# Fitting a nanobody to a RadC-like JAB domain

This site on a RadC-like JAB domain protein from Bacteroidota asks for two kinds of chemistry at once. Leucines, an isoleucine and a proline offer greasy surface to pack against, but many sit on loops, among acidic and basic side chains and exposed backbone. A binder has to cover the hydrocarbon while leaving those polar groups either a partner or access to water.

The target sequence: MEKQNMLQCAEIQLTYRPVIKAQHRPKIETGRQAYELLLSSWDEGNIELIEQFKPMLLNRSNKVLGIYTVSTGRMAGCFVDVKLVFASALLSCAHHVILAHNHPSGNLRPSELDLSMTRRIKEAGRVLDIQVLDHIIVTPDGYYSFADEGIL

The starting nanobody: EVQLVESGGGVVQPGGSLRLSCAASGFTLSDYAMHWVRQAPGKGPEWVSSIGRSGWVKLYADSVKGRFTISRDNSKNTLYLQMNSLRPEDTALYYCARTPPGGILWYRGGRTYDYSSQGTLVTVSS

The predicted pose of the binder on its target:
């Protein structure tokens, strides 16, 4: 009696299809430029309501490849899955990442969770050769840059 | 010319306390992130603590967390390290250091210092 083995698995293909031509991608050189791009793309309806974590993905020349929303938290904060940060970076062929999240309260001060999360993501990036250039806390009226503050 | 001059080192028994000071001249302390670094005899430098430019964020090495407190007094342009519950393994040369202002293109993941003080010896022993 022949045993029929129905072994099948998903075929995984890696594809990146940019929407904007390379010459039209925004280039980021400062925390303010990162903030302005993040703010312009942030939903006005929830920037003061819910916390979202959004890595900005950049190529080696610091041109923006995309902004990805990793998590949407409740109003008291959100959990960030480090795997999703780097999945998005690897799939977009990013060499650099700028981390970002909003504080719905308008408070620009980093929390202890913000500090520990940043440290964890930086360590993972070091192993993957993907550099974390900054972490930007976004509010409608301003921002806090870990790099500008000398604490990244 | 930028200078950092520290003081407050000395000999103390285990469980004791010391307060280190680092007086800055040639720049405004609150425009920079500032750090304390120590070097035990025969070992390389070990980062101890940092205070961010705004003063909102203070960071500590795990070995000193809960025992050491970094602070600054902008009116005296002076950085401080309050060291409590001192242990023999805290024995080292302690110095303060400054991080140059960074943009995204110049930030480094590690501690990069453009100026540091010469150091003050802290000895914890019976």
């Amino acid at each position: 009696m022949e045993k029929q083995n129905m072994l099948q698995c998903a075929e995984i293909q890696l594809t990146y299809r940019p929407v904007i031509k390379a010459q039209h991608r925004p280039k980021i050189e400062t925390g303010r430029q990162a903030y302005e791009l993040l703010l312009s793309s942030w939903d006005e309806g929830n920037i003061e309501l819910i916390e979202q974590f959004k890595p900005m993905l950049l190529n080696r020349s610091n041109k923006v490849l995309g902004i990805y929303t990793v998590s949407t938290g409740r109003m008291a904060g959100c959990f960030v899955d480090v795997k999703l940060v780097f999945a998005s970076a690897l799939l977009s062929c990013a060499h650099h990442v700028i981390l970002a999240h909003n504080h719905p309260s308008g408070n620009l001060r980093p929390s202890e969770l913000d500090l520990s999360m940043t440290r964890r993501i930086k360590e993972a990036g070091r192993v993957l050769d993907i550099q974390v250039l900054d972490h930007i806390i976004v509010t409608p009226d301003g921002y806090y840059s870990f790099a500008d503050e000398g604490i990244l | 010319e930028v200078q950092l001059v520290e003081s407050g080192g000395g000999v103390v028994q285990p469980g004791g306390s010391l307060r280190l000071s680092c007086a800055a001249s040639g720049f405004t302390l609150s425009d920079y992130a500032m750090h304390w670094v120590r070097q035990a005899p025969g070992k390389g430098p070990e980062w101890v603590s940092s205070i961010g430019r705004s003063g909102w964020v203070k960071l500590y090495a795990d070995s000193v967390k809960g025992r050491f407190t970094i602070s600054r007094d902008n009116s005296k342009n002076t950085l401080y390290l309050q060291m409590n519950s001192l242990r023999p393994e805290d024995t080292a040369l302690y110095y303060c250091a400054r991080t140059p202002p960074g943009g995204i293109l110049w930030y480094r993941g590690g501690r990069t210092y453009d100026y540091s003080s010469q150091g003050t010896l802290v000895t914890v022993s019976s």

Positions count from 1 along these sequences, not by Kabat or IMGT. The nanobody relies mainly on its second and third binding loops, CDR2 and CDR3. CDR2 hydrogen bonds to target Glu149 and packs around target Pro110, while CDR3 reaches target Thr30 and Leu133.

All structures here are predictions, and designs are ranked by a computational score, not by experiment. Each trial edits the best design so far and is compared with it. In close-ups, the old side chain is gray, the new one orange and target residues blue.

## Tyr107 and Gly109 to leucine

In CDR3, Tyr107 packed on target Ala147, while Gly109 had no steady contact. Leu107 lay against target Leu133 and Leu152 instead, and Leu109 found no steady partner. Binder Leu59 also picked up target Leu115.

The variant ranked better and became the running best. Matching leucine with leucines is a plausible reason, though neither edit was tried alone, so neither can take the credit.

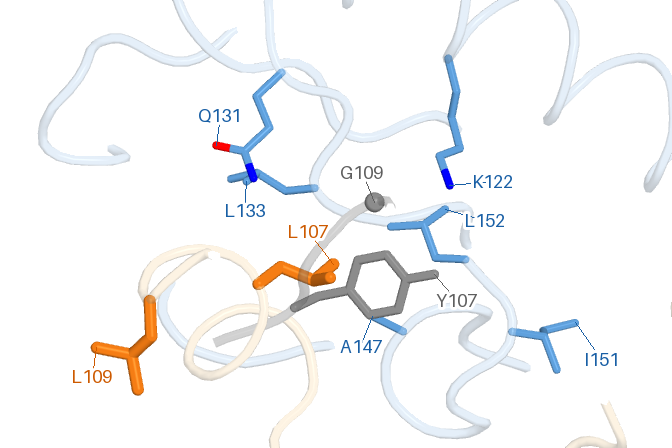
Binder positions 107 and 109 with target Lys122, Gln131, Leu133, Ala147, Ile151 and Leu152. These views use one predicted model apiece and draw its polar contacts as dashes; the text goes by what most predictions agree on, which may be fewer bonds.

## Ile51 and Gly52 to leucine

At the start of CDR2, Ile51 had no steady target contact, and Gly52 grazed target Glu149 and Ile151. With leucine at both, there was no confident pose.

The pair ranked far worse. There may be no room for a side chain where the glycine sat, but the two edits cannot be separated.

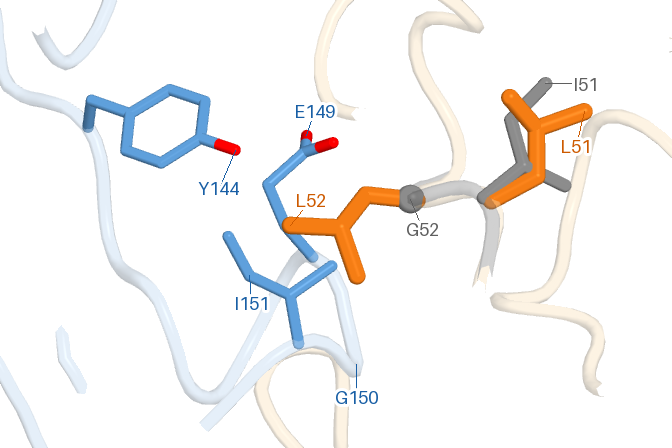
Binder positions 51 and 52, with the variant laid onto the earlier pose, beside target Tyr144, Glu149, Gly150 and Ile151.

## Ile51 to aspartate

Here Ile51, which had no steady partner on the target, was changed alone. The shorter, negatively charged aspartate had none either.

This design ranked better and took the lead. The contacts do not explain why, though an indirect effect on the shape of CDR2 is possible.

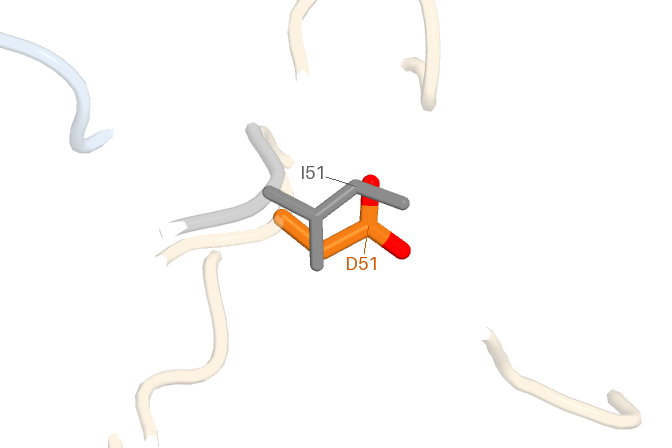
Isoleucine and aspartate at binder position 51, with no target residue close enough to draw.

## Ala33 to asparagine

Ala33, in CDR1, rested on target Gly150. Asparagine packed on target Glu149 and Gly150 and hydrogen bonded to the backbone of Asp148. The pose shifted: binder Leu105 gained target Thr30 and Asp134, and binder Leu109 reached target Gln131. Meanwhile, binder Arg53 lost its packing and backbone-to-backbone hydrogen bond with target Glu149, and binder Ile104 left target Thr30.

The result ranked far worse. The larger side chain probably pushed the nanobody out of a close fit that the new contacts could not replace.

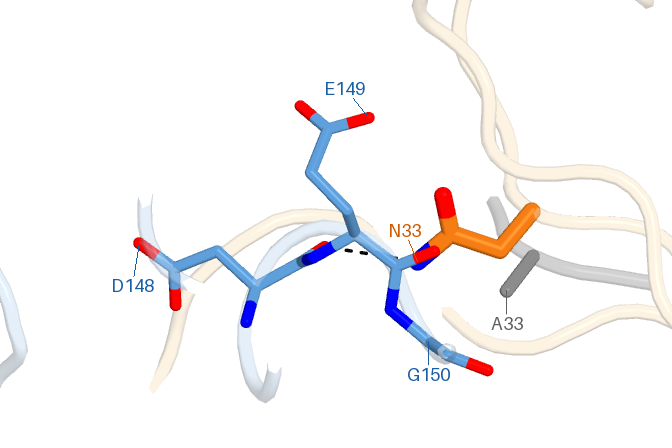
Binder position 33 with target Asp148, Glu149 and Gly150.

## Val57 to phenylalanine

Val57 in CDR2 sat against target Pro110, Leu115 and Ile151. Phenylalanine kept the first two but traded Ile151 for target Arg109, and binder Trp56 gained contact with target Pro110.

It ranked far worse. Both side chains are hydrophobic, so shape is the likely issue: compact valine seems to settle where a broad ring cannot.

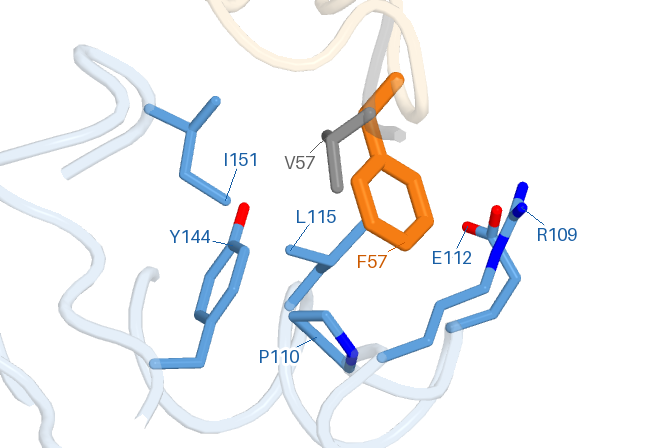
Binder position 57 with target Arg109, Pro110, Glu112, Leu115, Tyr144 and Ile151.

## Arg108 to glutamine

Arg108 in CDR3 only brushed target Arg60, Asn62, Gln131 and Leu133. Glutamine formed a hydrogen bond to target Asn62 and packed on Leu133.

The ranking was about the same, so arginine stayed. An exposed hydrogen bond may add little, since it replaces bonds that both partners could make with water.

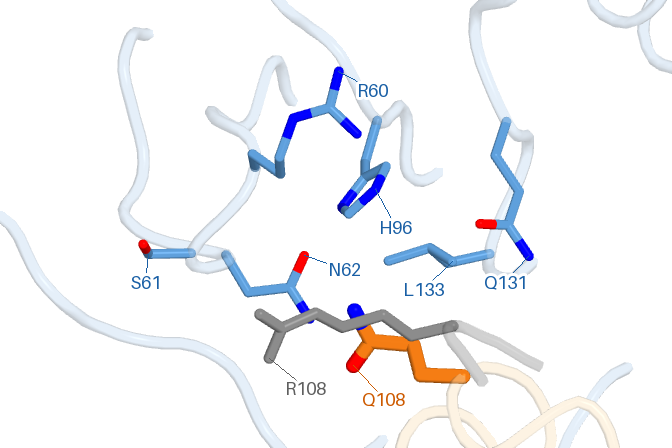
Binder position 108 with target Arg60, Ser61, Asn62, His96, Gln131 and Leu133.

## Leu107 to valine

In the running best, Leu107 packed on target Leu133 and Leu152, and its backbone hydrogen bonded to target Gln131. Valine preserved all of this and added target Ala147.

It ranked better and became the new best. Shorter and branched nearer the backbone, valine probably fits this hydrophobic patch more snugly.

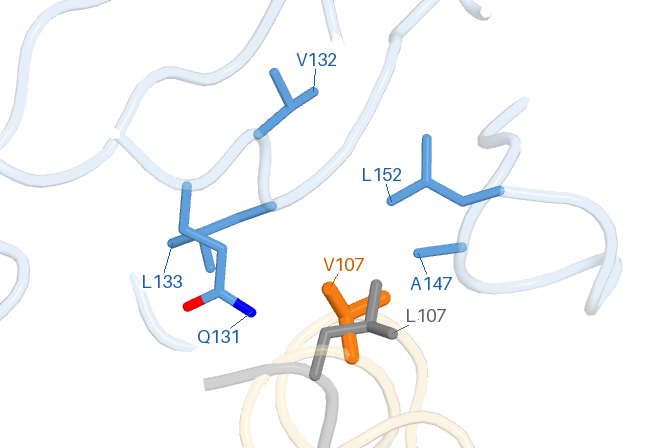
Binder position 107 with target Gln131, Val132, Leu133, Ala147 and Leu152.

## Trp106 to alanine

Despite its size, Trp106 in CDR3 made no steady contact with the target. Neither did alanine.

The variant ranked about the same and was not kept. The ring apparently contributes little, even in the middle of a binding loop.

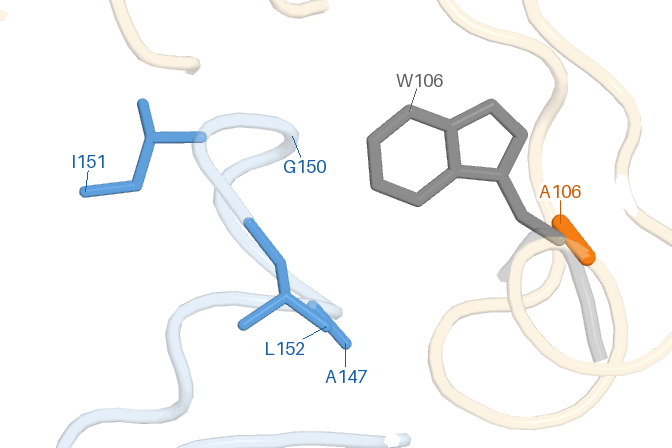
Binder position 106 with target Ala147, Gly150, Ile151 and Leu152.

## Thr112 to lysine

Thr112, farther along CDR3, had no steady target contact, and lysine made none. Elsewhere, binder Trp106 gained a hydrogen bond to the backbone of target Ala147 and packed on Leu152. Binder Lys65 also no longer sat near the like charge of target Arg119.

The rank barely moved, and threonine stayed. These indirect changes sound favorable, but may be minor variations on the same pose.

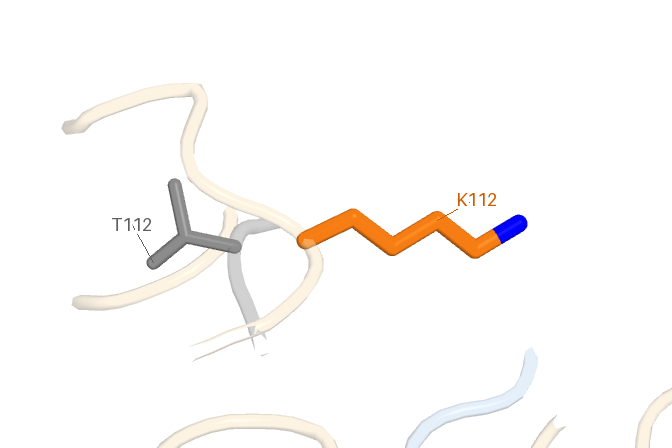
Binder position 112, with no target residue close enough to draw.

## Asp51 to isoleucine

This edit returned Asp51, which had no steady target contact, to the starting residue. Isoleucine again made none, and binder Leu59 lost its packing on target Ile151.

The reversal ranked far worse, agreeing with the earlier comparison at this position. Residue 51 may influence how CDR2 and the following strand sit, but direct contacts do not account for the preference.

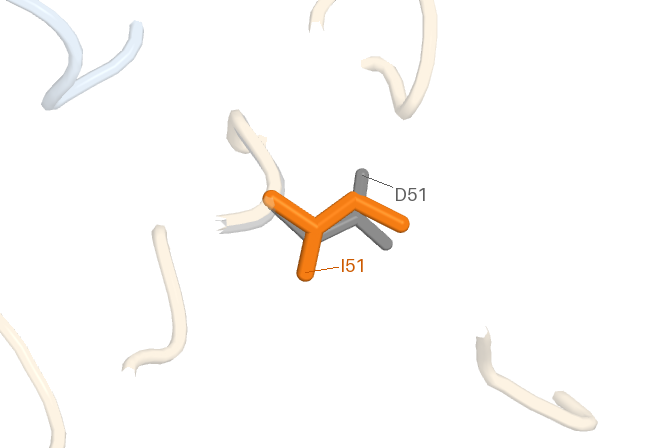
Aspartate and isoleucine at binder position 51, with no target residue close enough to draw.

## Ser54 to asparagine

Ser54 in CDR2 hydrogen bonded to target Glu149 through both its backbone and its side chain. Asparagine retained the backbone bond and replaced the other with packing on the same glutamate.

It ranked about the same, leaving serine in place. The backbone bond, which either residue can supply, may be the part that matters most.

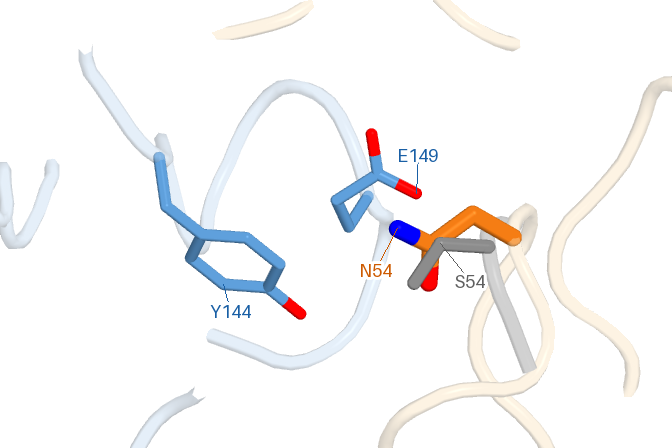
Binder position 54 with target Tyr144 and Glu149.

## Ile104 to alanine

Ile104 in CDR3 spanned target Glu29, Thr30, Leu133 and Asp134. Alanine barely reached Glu29. The pose shifted, and binder Val107 lost its hydrogen bond to target Gln131 along with its packing on Leu133 and Leu152.

This ranked far worse. Isoleucine likely acts as an anchor, bridging separate stretches of the target and holding the nearby part of CDR3 in position.

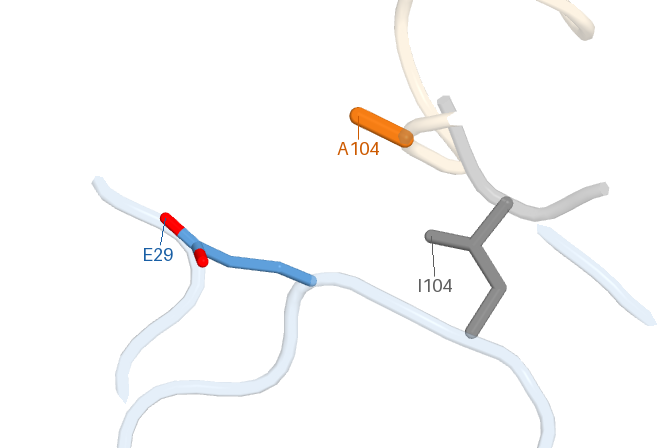
Binder position 104 with target Glu29, the old binder laid onto the new pose.

## Gly103 to arginine

Gly103 in CDR3 lightly touched target Ala147 and Asp148. Arginine made no steady contact, even with that aspartate, and binder Ile104 lost its packing on target Asp134.

The design ranked worse. Glycine allows backbone angles that other residues resist, and the loop may need that freedom to seat Ile104.

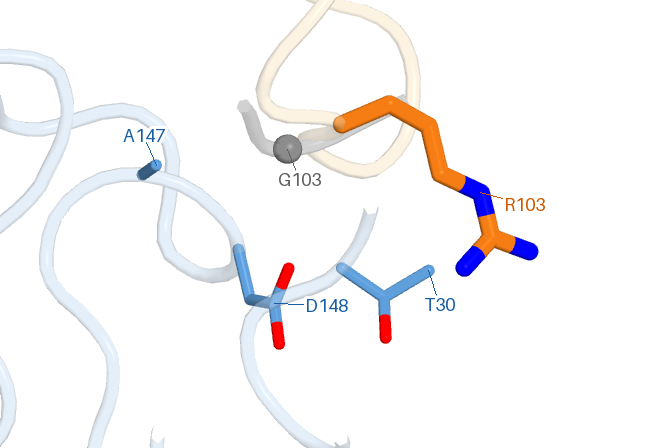
Binder position 103 with target Thr30, Ala147 and Asp148.

## Val57 to tryptophan

Val57, packed on target Pro110, Leu115 and Ile151, was exchanged for the largest side chain. Tryptophan touched target Pro110, Ser111, Glu112 and Leu115 and hydrogen bonded to the proline's backbone. Binder Trp56 also reached that proline, and binder Trp106 bonded to the backbone of target Ala147.

It ranked far worse. Like phenylalanine, tryptophan gave up target Ile151, which suggests that fitting this spot matters more than adding contacts around it.

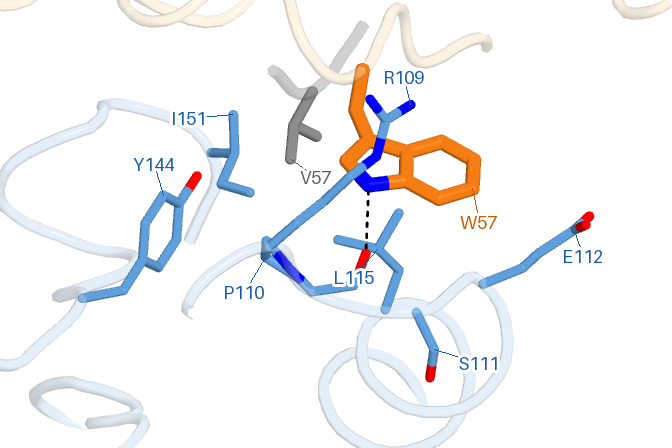
Binder position 57 with target Arg109, Pro110, Ser111, Glu112, Leu115, Tyr144 and Ile151.

## Arg111 to proline

Arg111 in CDR3 had no steady partner on the target. Proline had none either, and binder Leu59 slipped off target Ile151.

The ranking was about the same, and arginine stayed. This part of the loop seems to tolerate both stiffening and loss of charge. The result also suggests that losing the Leu59 contact does not by itself explain the drop with Ile51.

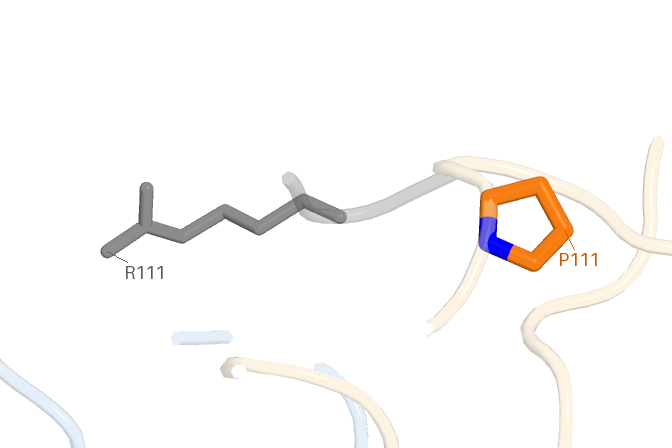
Binder position 111, the old binder laid onto the new pose, with no target residue close enough to draw.

## Trp106 to alanine and Thr112 to lysine

Neither Trp106 nor Thr112 touched the target steadily in the running best. When both were changed together, the same was true of their replacements.

The pair ranked about the same, as each edit had alone, and was not kept. Both positions probably carry little of the interface.

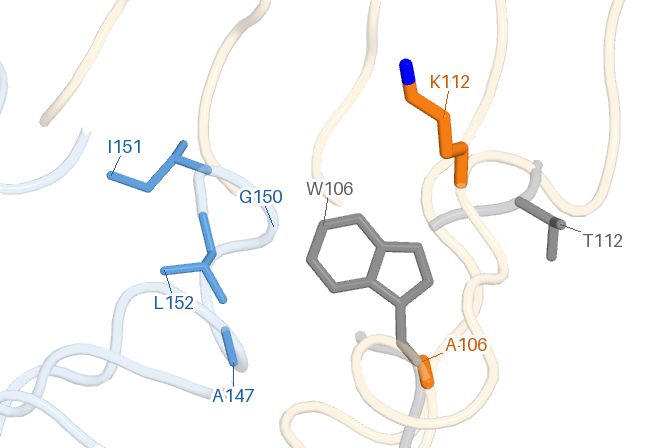
Binder positions 106 and 112 with target Ala147, Gly150, Ile151 and Leu152.

## Trp56 to glutamine and Gly103 to asparagine

Trp56 in CDR2 lay against target Leu108, Arg109 and Tyr144, while Gly103 grazed target Ala147 and Asp148. Gln56 lost that packing and made a hydrogen bond from its backbone to target Arg109. Asn103 barely touched target Asp148, and binder Ile104 again lost target Asp134.

The variant ranked far worse. Removing the broad ring is a likely cost, but replacing Gly103 with arginine had also lowered the rank, so either edit or both could be responsible.

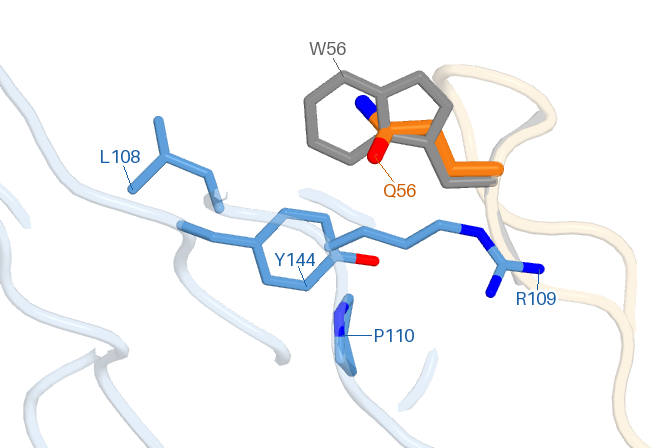
Binder position 56 with target Leu108, Arg109, Pro110 and Tyr144.

## The resulting design

The best design overall: EVQLVESGGGVVQPGGSLRLSCAASGFTLSDYAMHWVRQAPGKGPEWVSSDGRSGWVKLYADSVKGRFTISRDNSKNTLYLQMNSLRPEDTALYYCARTPPGGILWVRLGRTYDYSSQGTLVTVSS

It differs from the start by Asp51, Val107 and Leu109, ranks far better, and has a confidently predicted interface. Whether it really binds is unknown.

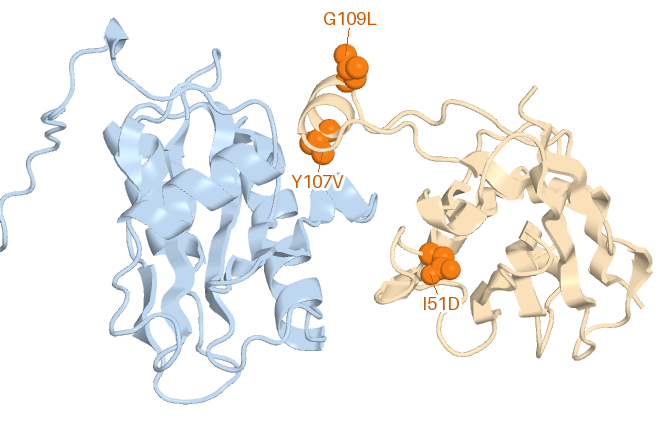
The whole final complex, with the target pale blue, the binder pale orange and side chains that differ from the start as orange spheres.

## What this target wants from a binder

The predictions favor branched hydrophobic side chains sized to their patches. Binder Ile104 bridges the target's Glu29 and Thr30 to its Leu133 and Asp134. Binder Val107 covers target Leu133, Ala147 and Leu152 while its backbone bonds to Gln131. Binder Val57 fits against target Pro110, Leu115 and Ile151. Next door, Trp56 supplies a broad aromatic face, although its contribution was never isolated.

The polar center is target Glu149, held by a salt bridge from binder Arg53 and by hydrogen bonds from Arg53 and Ser54, with asparagine ranking similarly at 54. Binder Asp62 also pairs with target Arg119, near the like charge of binder Lys65, but positions 53, 62 and 65 were not varied. At binder position 51, aspartate is favored over isoleucine for reasons the contacts leave open.

Binder positions 106, 108, 111 and 112 tolerated the substitutions tried. The changes to avoid are aromatic rings at 57, trimming 104 to alanine, and added bulk where the binder approaches closely with Ala33, Gly103 and possibly Gly52. On this surface, the predictions favor keeping the anchors seated over reaching for extra contacts.